# Tuning a minibinder against a Bacillus DUF4429 protein

The starting design is an 83-residue minibinder that sits across a helix and several strands of its target, a DUF4429 domain-containing protein from Bacillus. All structures and binding effects described here are computed, not measured.

Target sequence: MKSVKLVTGKLTVDNEKVTIKPNMINRLLGKRTIDIYFEDITKVDVRKPSLFTRGVISFKFTPRTGYKKGKIGLASQDNSLIFKKKHRKFIAEVVSTIGK

Starting binder sequence: DDPPTPEQIAAVMAAVRVLREKYGIPKRGVTHVELTPLGDDPERAPYYMVDFTPDGDDFNIVYRIIYDRRRGRIVRHRRIRHN

Predicted structure:
């Protein structure tokens, strides 16, 4: 299990899932902690950071029973995090672990 | 993860209002928000920069909204496209 605080929240990776915990400012906008199992992930998209832009890691997945209706927006694109250059190694490890 | 100060909450909520009123983007249409103090010393910085990333596949769009801490209100906003 490895957990790193990114720009817009914390990303935790274990043997079977990722957990996205939004920071408190994003929780003001209704973002909630979400668990995404590797078997449910259909695509992992990464935009690399540059001198002028933050990086983005985004997980596309099939929602499980138990997601509330209010999380529909999270199931679309809300399952992403913004990261900086210093996080690149961790992001690469996450992508390798998931294998998608 | 430190809780936001009441001032930071006020800045974000004022920025959300501008996002809705000026750009037609509701709070639920935002994927990310980032608040950044603008200045060398975050405690004394005169402005908060509030960046919204809207929903969609284009993570290159940011709505940047500037909150003036002394005036207690939004003083600038723009849509930015990065490539």
């Amino acid at each position: 299990m490895k957990s790193v605080k990114l720009v817009t929240g914390k990303l935790t990776v274990d043997n079977e899932k990722v957990t996205i915990k939004p920071n408190m400012i994003n929780r003001l906008l209704g973002k909630r902690t979400i668990d995404i199992y590797f078997e449910d992930i259909t695509k992992v998209d990464v935009r690399k950071p540059s001198l002028f832009t933050r990086g983005v890691i985004s997980f596309k997945f099939t929602p499980r029973t138990g997601y509330k209706k209010g999380k529909i927006g999270l199931a679309s694109q809300d399952n992403s995090l913004i990261f900086k250059k210093k996080h690149r190694k961790f992001i690469a490890e996450v992508v390798s672990t998931i294998g998608k | 993860d430190d809780p936001p100060t009441p001032e930071q909450i006020a800045a974000v909520m004022a920025a959300v209002r501008v996002l809705r009123e000026k750009y037609g983007i509701p709070k639920r249409g935002v994927t990310h928000v980032e608040l950044t103090p603008l200045g060398d010393d975050p405690e004394r910085a005169p402005y908060y920069m509030v960046d919204f990333t809207p929903d969609g596949d284009d993570f290159n769009i940011v709505y940047r909204i500037i909150y003036d801490r002394r005036r207690g209100r939004i003083v600038r906003h723009r849509r930015i496209r990065h490539n």

The binder's Pro4, Ile9, Val12, Lys27, Val30, Val33 and Phe52 cover a hydrophobic helical patch formed by target Met24, Ile25, Leu28 and Leu29. Nearby, binder His32 rests against target Ser80 and Ile82, binder Glu34 pairs with target Arg54, and binder Phe59 lies against target Arg47. Each round mutates the parent sequence, meaning the best binder so far, and is compared with it.

## The target helix and the binder's framework

Round 1 combines P3R, K27R and V33I. In the parent sequence, Pro3 grazes target Met24 and Lys27 leans on target Leu29. Binder Val33 nestles among target Ile25, Asn26 and Leu29, with a backbone hydrogen bond to Asn26.

The set is predicted to be damaging. The arginines keep their predecessors' contacts and Ile33 keeps the hydrogen bond, but binder Ile9 and Phe52 lose their hold on the target helix. The larger isoleucine may disturb a close fit, although its effect is not isolated.

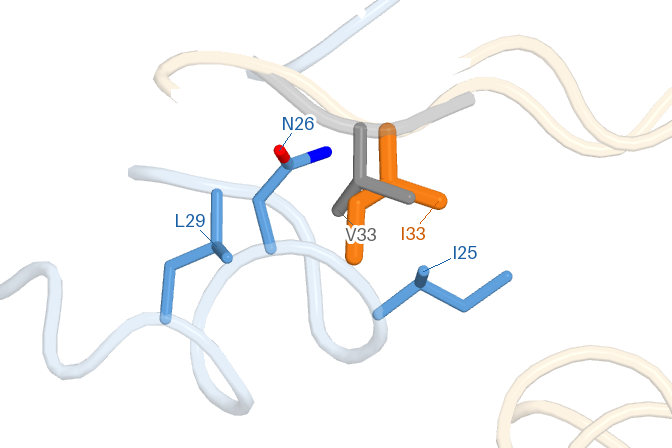
V33I beside target Ile25, Asn26 and Leu29, with the old side chain gray, the new one orange and target residues blue. Throughout, dashed lines are the polar contacts of just the one model drawn; some don't hold up in repeat predictions, and the text doesn't count them.

Round 2 makes R71T in a binder loop, where the arginine has no lasting contact with the target. The mutation is predicted to be tolerated. Threonine is equally uninvolved, which probably explains the result, even though binder Asp57 gains a salt bridge to target Lys60. Neutral mutations are not carried forward.

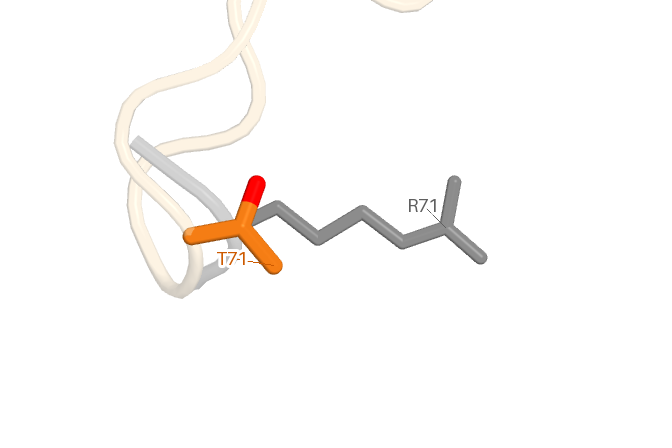
R71T, with no target residue near enough to be drawn.

Round 3 tests L35A in the binder's first strand, at a leucine that makes no steady target contact. This is expected to hurt badly. Alanine makes none either, but the binder shifts, separating its Val30 from target Leu29 and its His32 from target Ser80. Leucine may brace the fold that presents these residues, so a side chain can matter without touching the target.

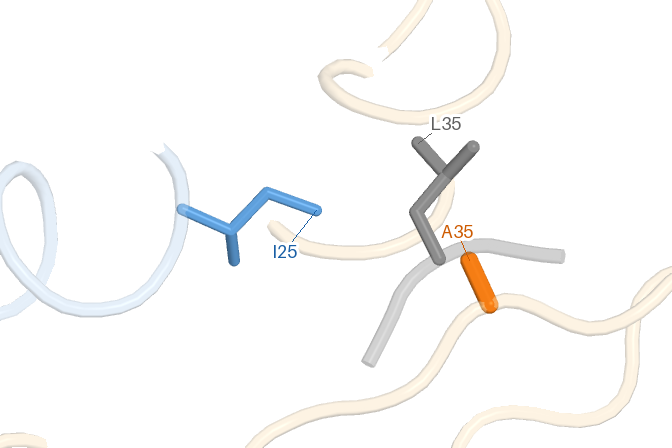
L35A near target Ile25.

Round 4 brings together D1Y, T31W and N60Q. Binder Asp1 touches target Asn23 and Met24 and hydrogen-bonds to the latter's backbone. Binder Thr31 skims target Asn26, Lys31, Gln77 and Ser80, while binder Asn60 just reaches target Arg47.

The combination is predicted to be severely damaging. The variant cannot be placed reliably on the target, so there are no new contacts to interpret. Crowding by tryptophan is one possible cause.

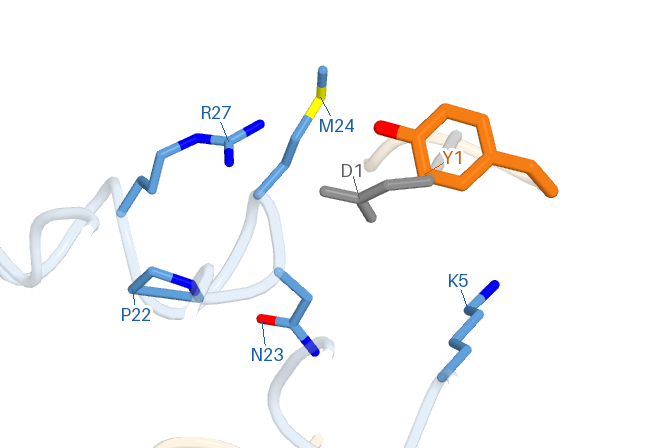
D1Y overlaid on the parent's pose, with target Lys5, Pro22, Asn23, Met24 and Arg27.

## The binder's first strand

Round 5 introduces H32L. The histidine lies against target Thr8, Ser80, Leu81 and Ile82, hydrogen-bonding to both the backbone and side chain of Ser80.

Leucine is predicted to be tolerated, and the parent sequence stays. In a shifted pose, Leu32 meets target Ile25 and forms a backbone hydrogen bond to target Asn26, while binder Thr31 engages target Thr8 and Gln77. The new arrangement seems to compensate for what histidine supplied.

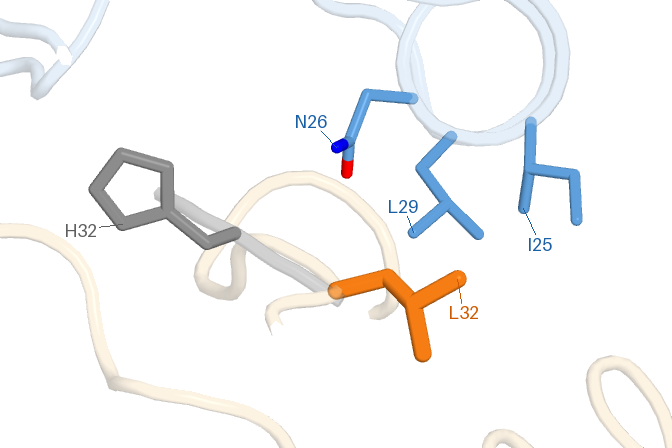
H32L with target Ile25, Asn26 and Leu29, the old binder overlaid on the new pose.

In round 6, E34N replaces a glutamate that touches target Val7 and forms a salt bridge with target Arg54. The mutation is expected to hurt. Asparagine keeps the Val7 contact but, being shorter and uncharged, loses the bridge. Since no other contact changes, that charge pair is the likely explanation.

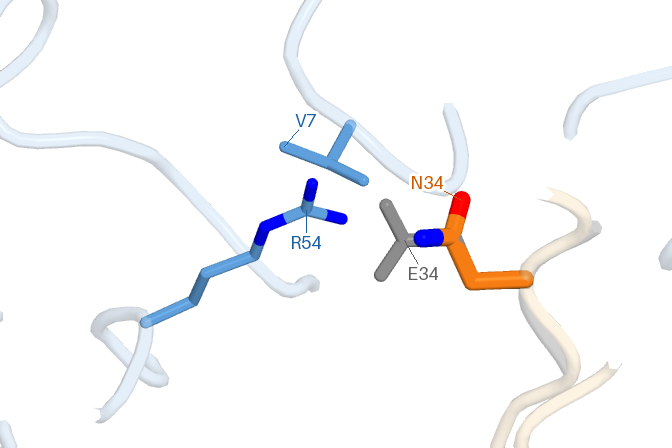
E34N with target Val7 and Arg54.

Round 7 changes the same glutamate through E34L, alongside F59T and H82Y. Binder Phe59 covers target Arg47, Val56 and Ser58, with a backbone hydrogen bond to Arg47, and binder His82 rests on target Thr53.

Together they are predicted to be highly damaging. Leu34 reaches target Val7, Thr8 and Ile82 but cannot form the salt bridge. Thr59 only brushes target Arg47, while Tyr82 stays on target Thr53. Losing the charge pair and the phenylalanine's contacts at once plausibly accounts for the larger penalty.

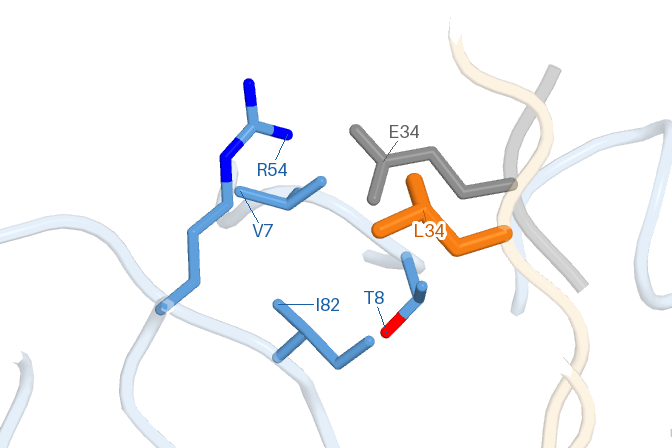
E34L among target Val7, Thr8, Arg54 and Ile82.

## The binder's second strand and N-terminus

Round 8 combines V18T, in the binder's first helix, with P54V and D55R, in its second strand. None of the original residues holds a steady contact with the target.

This set is predicted to be advantageous, and all three mutations enter the parent sequence. Arg55 lightly touches target Ser76 and Gln77, while Thr18 and Val54 stay out of contact. Binder Val16 now meets target Leu29, and binder Phe59 leaves target Ser58. These small changes do not readily explain the gain. Valine suits a strand better than proline and may steady the backbone, but no single mutation can be credited.

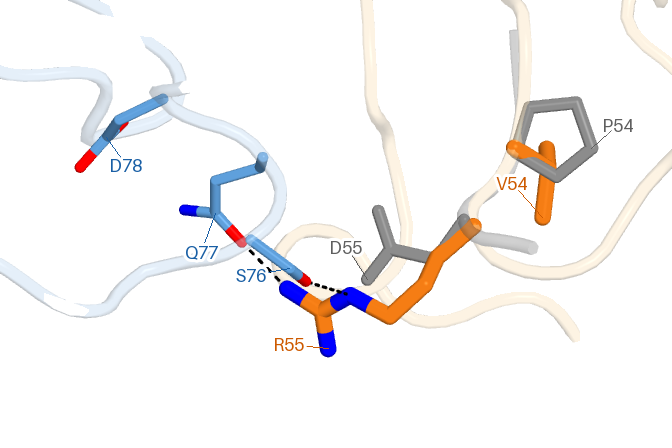
D55R and P54V near target Ser76, Gln77 and Asp78.

Round 9 tries P3D, at a proline that now sits against target Met24. Aspartate here is expected to hurt. It scarcely reaches the methionine, and hydrogen bonds disappear between binder His32 and the target Ser80 backbone and between binder Asn60 and target Arg47. A new salt bridge from binder Arg55 to target Asp78 does not make up the difference. Rigid, nonpolar proline probably suits the methionine better than a charged side chain does.

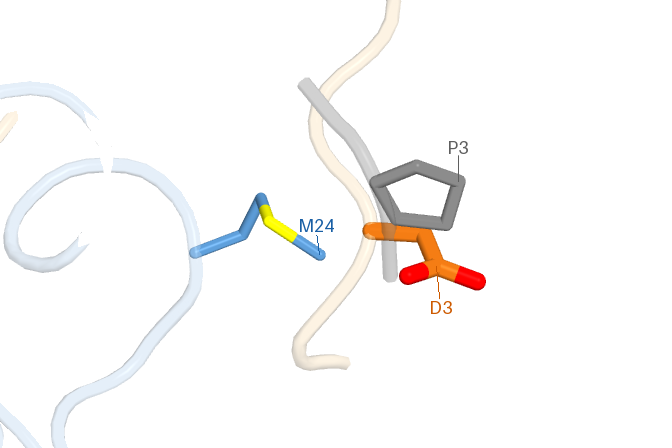
P3D beside target Met24.

Round 10 applies P3R, R28W and F52Q. Binder Pro3 and Phe52 contact target Met24 and Leu29, respectively, and binder Arg28 grazes target Gln77.

The prediction is that these are very damaging. The pose moves, Arg3 hardly touches target Met24, and neither Trp28 nor Gln52 finds a stable partner. Putting a polar side chain in place of the ring on target Leu29 is a plausible contributor.

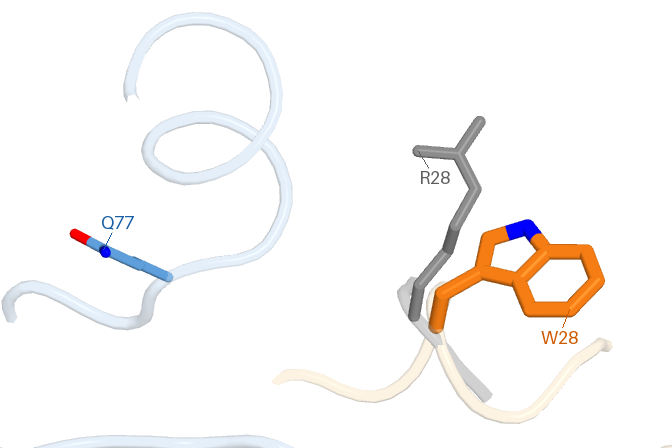
R28W near target Gln77.

Round 11 consists of V30K, E34D and F52Y. Binder Val30 and Phe52 both lie on target Leu29, and Val30 also has a backbone hydrogen bond to target Lys31. Binder Glu34 contacts target Val7 and Arg54.

These mutations are expected to hurt greatly. Asp34 preserves the salt bridge, but the binder repositions, with Lys30 against target Asp78 and Tyr52 hydrogen-bonded to the backbone of target Gly73. Binder Val16 and Lys27 also leave target Leu29. Keeping the charge pair apparently cannot offset so much lost hydrophobic packing.

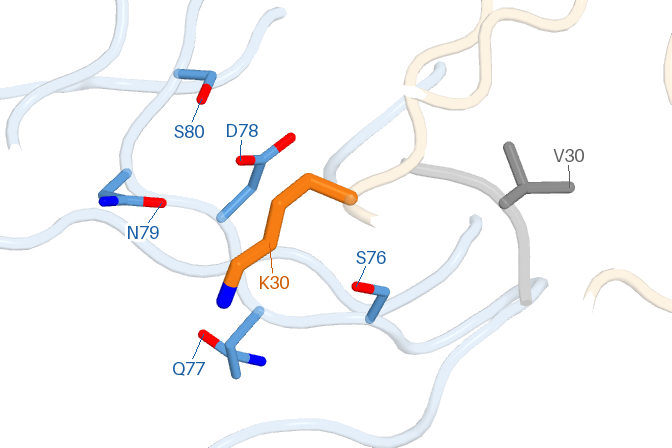
V30K with target Ser76 through Ser80, the old binder overlaid on the new pose.

In round 12, P4S replaces a proline touching target Met24 and Ile25. Serine is predicted to be tolerated, and is not retained. It keeps only the methionine contact, which binder Pro3 loses, while binder Asp2 gains a salt bridge to target Lys5. The gains and losses may roughly cancel.

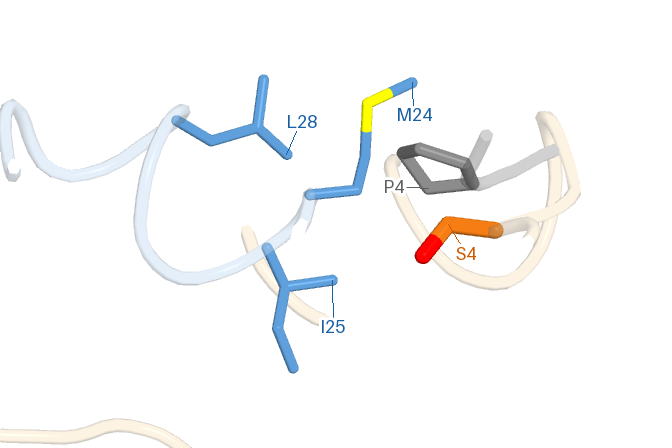
P4S with target Met24, Ile25 and Leu28.

Round 13 tests R55M, where the arginine skims target Ser76 and Gln77. The mutation is predicted to be damaging. Methionine settles on target Val56, but binder Val12 and Val16 lose contact with target Ile25 and Leu29, respectively, and binder His32 loses its bond to the target Ser80 backbone. One local gain seems to be outweighed by loosening elsewhere.

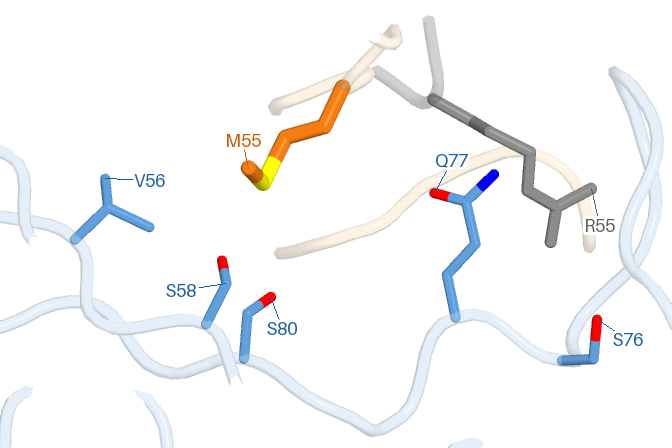
R55M with target Val56, Ser58, Ser76, Gln77 and Ser80.

Round 14 joins D1Y, K27E and R55Q. In the parent sequence, Asp1 hydrogen-bonds to the target Met24 backbone, Lys27 lies along target Leu29, and Arg55 brushes target Ser76 and Gln77.

The trio is expected to hurt substantially. Tyr1 rests on target Met24 without the hydrogen bond, while Glu27 and Gln55 only graze target Leu29 and Ser76, respectively. Poorer coverage of the helix and removal of the arginine may both contribute.

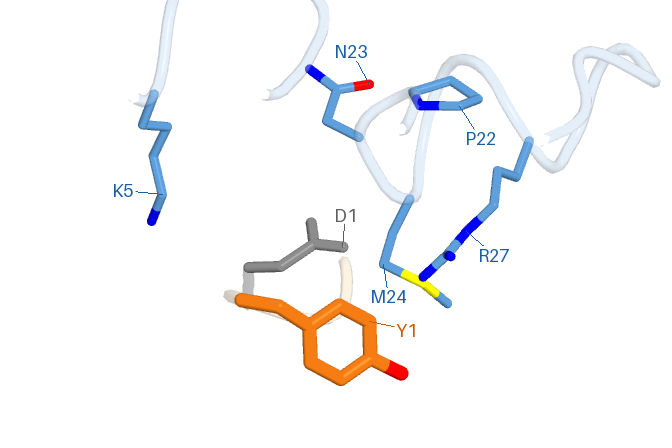
D1Y with target Lys5, Pro22, Asn23, Met24 and Arg27.

## The target's strands and adjoining helix

Round 15 makes H32G, removing the side chain that hydrogen-bonds to target Ser80 and also contacts target Thr8, Leu81 and Ile82.

Glycine is expected to help, and it joins the parent sequence. It makes only glancing contacts itself, but the binder settles into a new pose. Its Thr53 reaches target Ile82, its Val12 meets target Leu28, and its Arg55 forms a salt bridge with target Asp45, at the cost of some packing on target Met24, Leu29 and Val56. Leucine has already suggested that the histidine is replaceable, and removing the bulk altogether may allow a better overall fit.

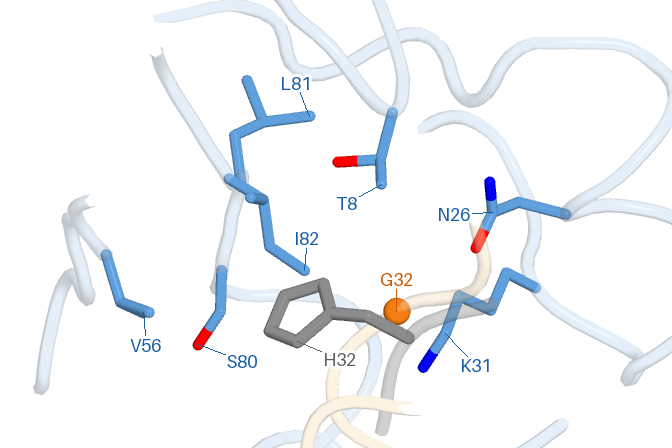
H32G with target Thr8, Asn26, Lys31, Val56, Ser80, Leu81 and Ile82.

Round 16 combines V30W, V33H and H82N. Both binder valines touch target Leu29, Val33 also contacts target Ile25 and Asn26, and binder His82 sits on target Thr53.

The set is predicted to be strongly damaging. Trp30 adds packing on target Lys31, His33 adds a hydrogen bond to target Asn26, and Asn82 stays on target Thr53. However, binder His33 and Lys27 no longer cover target Leu29, and binder Val12 leaves target Leu28. Larger or more polar side chains probably fit this helix less well than valine.

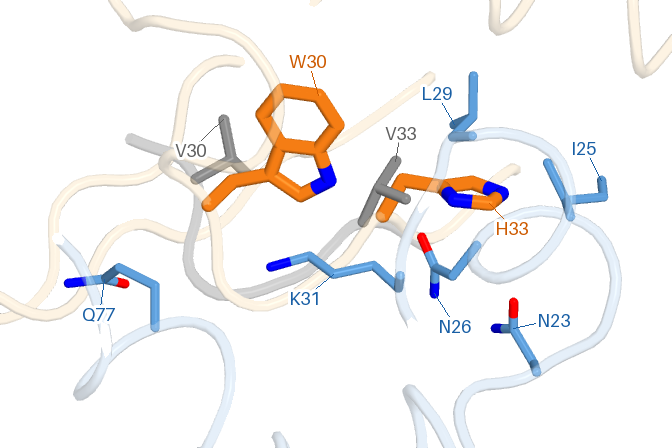
V33H and V30W with target Asn23, Ile25, Asn26, Leu29, Lys31 and Gln77.

Round 17 introduces N60V at an asparagine that hydrogen-bonds to target Arg47. The change is predicted to be tolerated, leaving the parent sequence as it is. Valine rests against that arginine instead. Binder Gly56 loses its backbone bond to the same residue, while binder Arg55 gains contact with target Val56 and binder Asp57 pairs with target Lys60. These exchanges appear to balance.

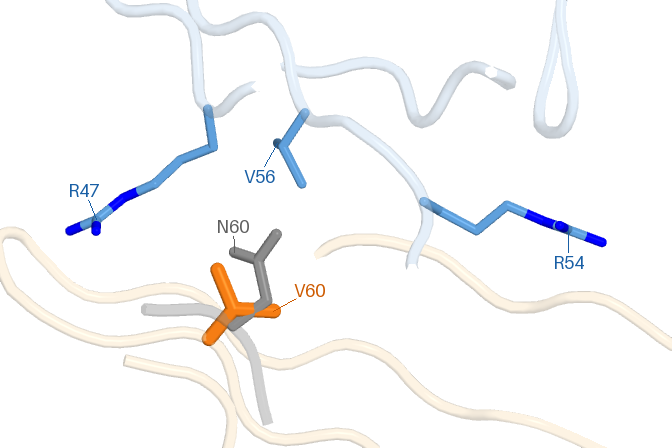
N60V with target Arg47, Arg54 and Val56.

## The whole interface

The best design overall carries V18T, H32G, P54V and D55R. It is predicted to bind far better than the starting design, and its interface is modelled with confidence.

Final binder sequence: DDPPTPEQIAAVMAAVRTLREKYGIPKRGVTGVELTPLGDDPERAPYYMVDFTVRGDDFNIVYRIIYDRRRGRIVRHRRIRHN

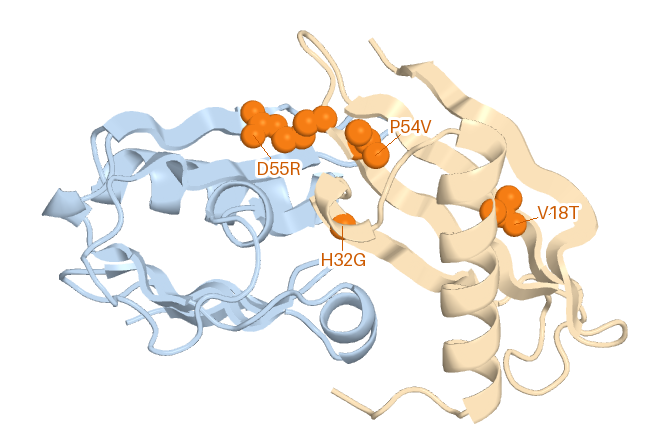
The final complex, with the target pale blue, the binder pale orange and side chains that differ from the start as orange spheres.

The predictions favor a binder that keeps target Ile25, Leu28 and Leu29 covered with nonpolar groups. Binder Ile9, Val12, Val30, Val33, Phe52 and the long side chain of Lys27 provide this cover, and backbone hydrogen bonds to target Asn26 and Lys31 secure it. Proline is preferred to aspartate at binder position 3, and leucine is strongly preferred to alanine at position 35, probably for structural support.

Toward the target's strands, the predictions favor an acid at binder position 34 for target Arg54, glycine at position 32, and arginine at position 55. That arginine engages target Asp45 and Ser58 despite the like charge of target Arg47 nearby. Binder Gly56, Asp57, Phe59 and Asn60 hold Arg47 mainly through backbone hydrogen bonds, while binder Thr53 and His82 rest on target Ile82 and Thr53, respectively.

Binder positions 4, 60 and 71 have some latitude. The predictions argue against neutralizing position 34 or replacing the arginine at 55. They also disfavor bulkier or more polar residues at positions 30, 33 and 52, around target Leu29, though that evidence comes only from combined mutations.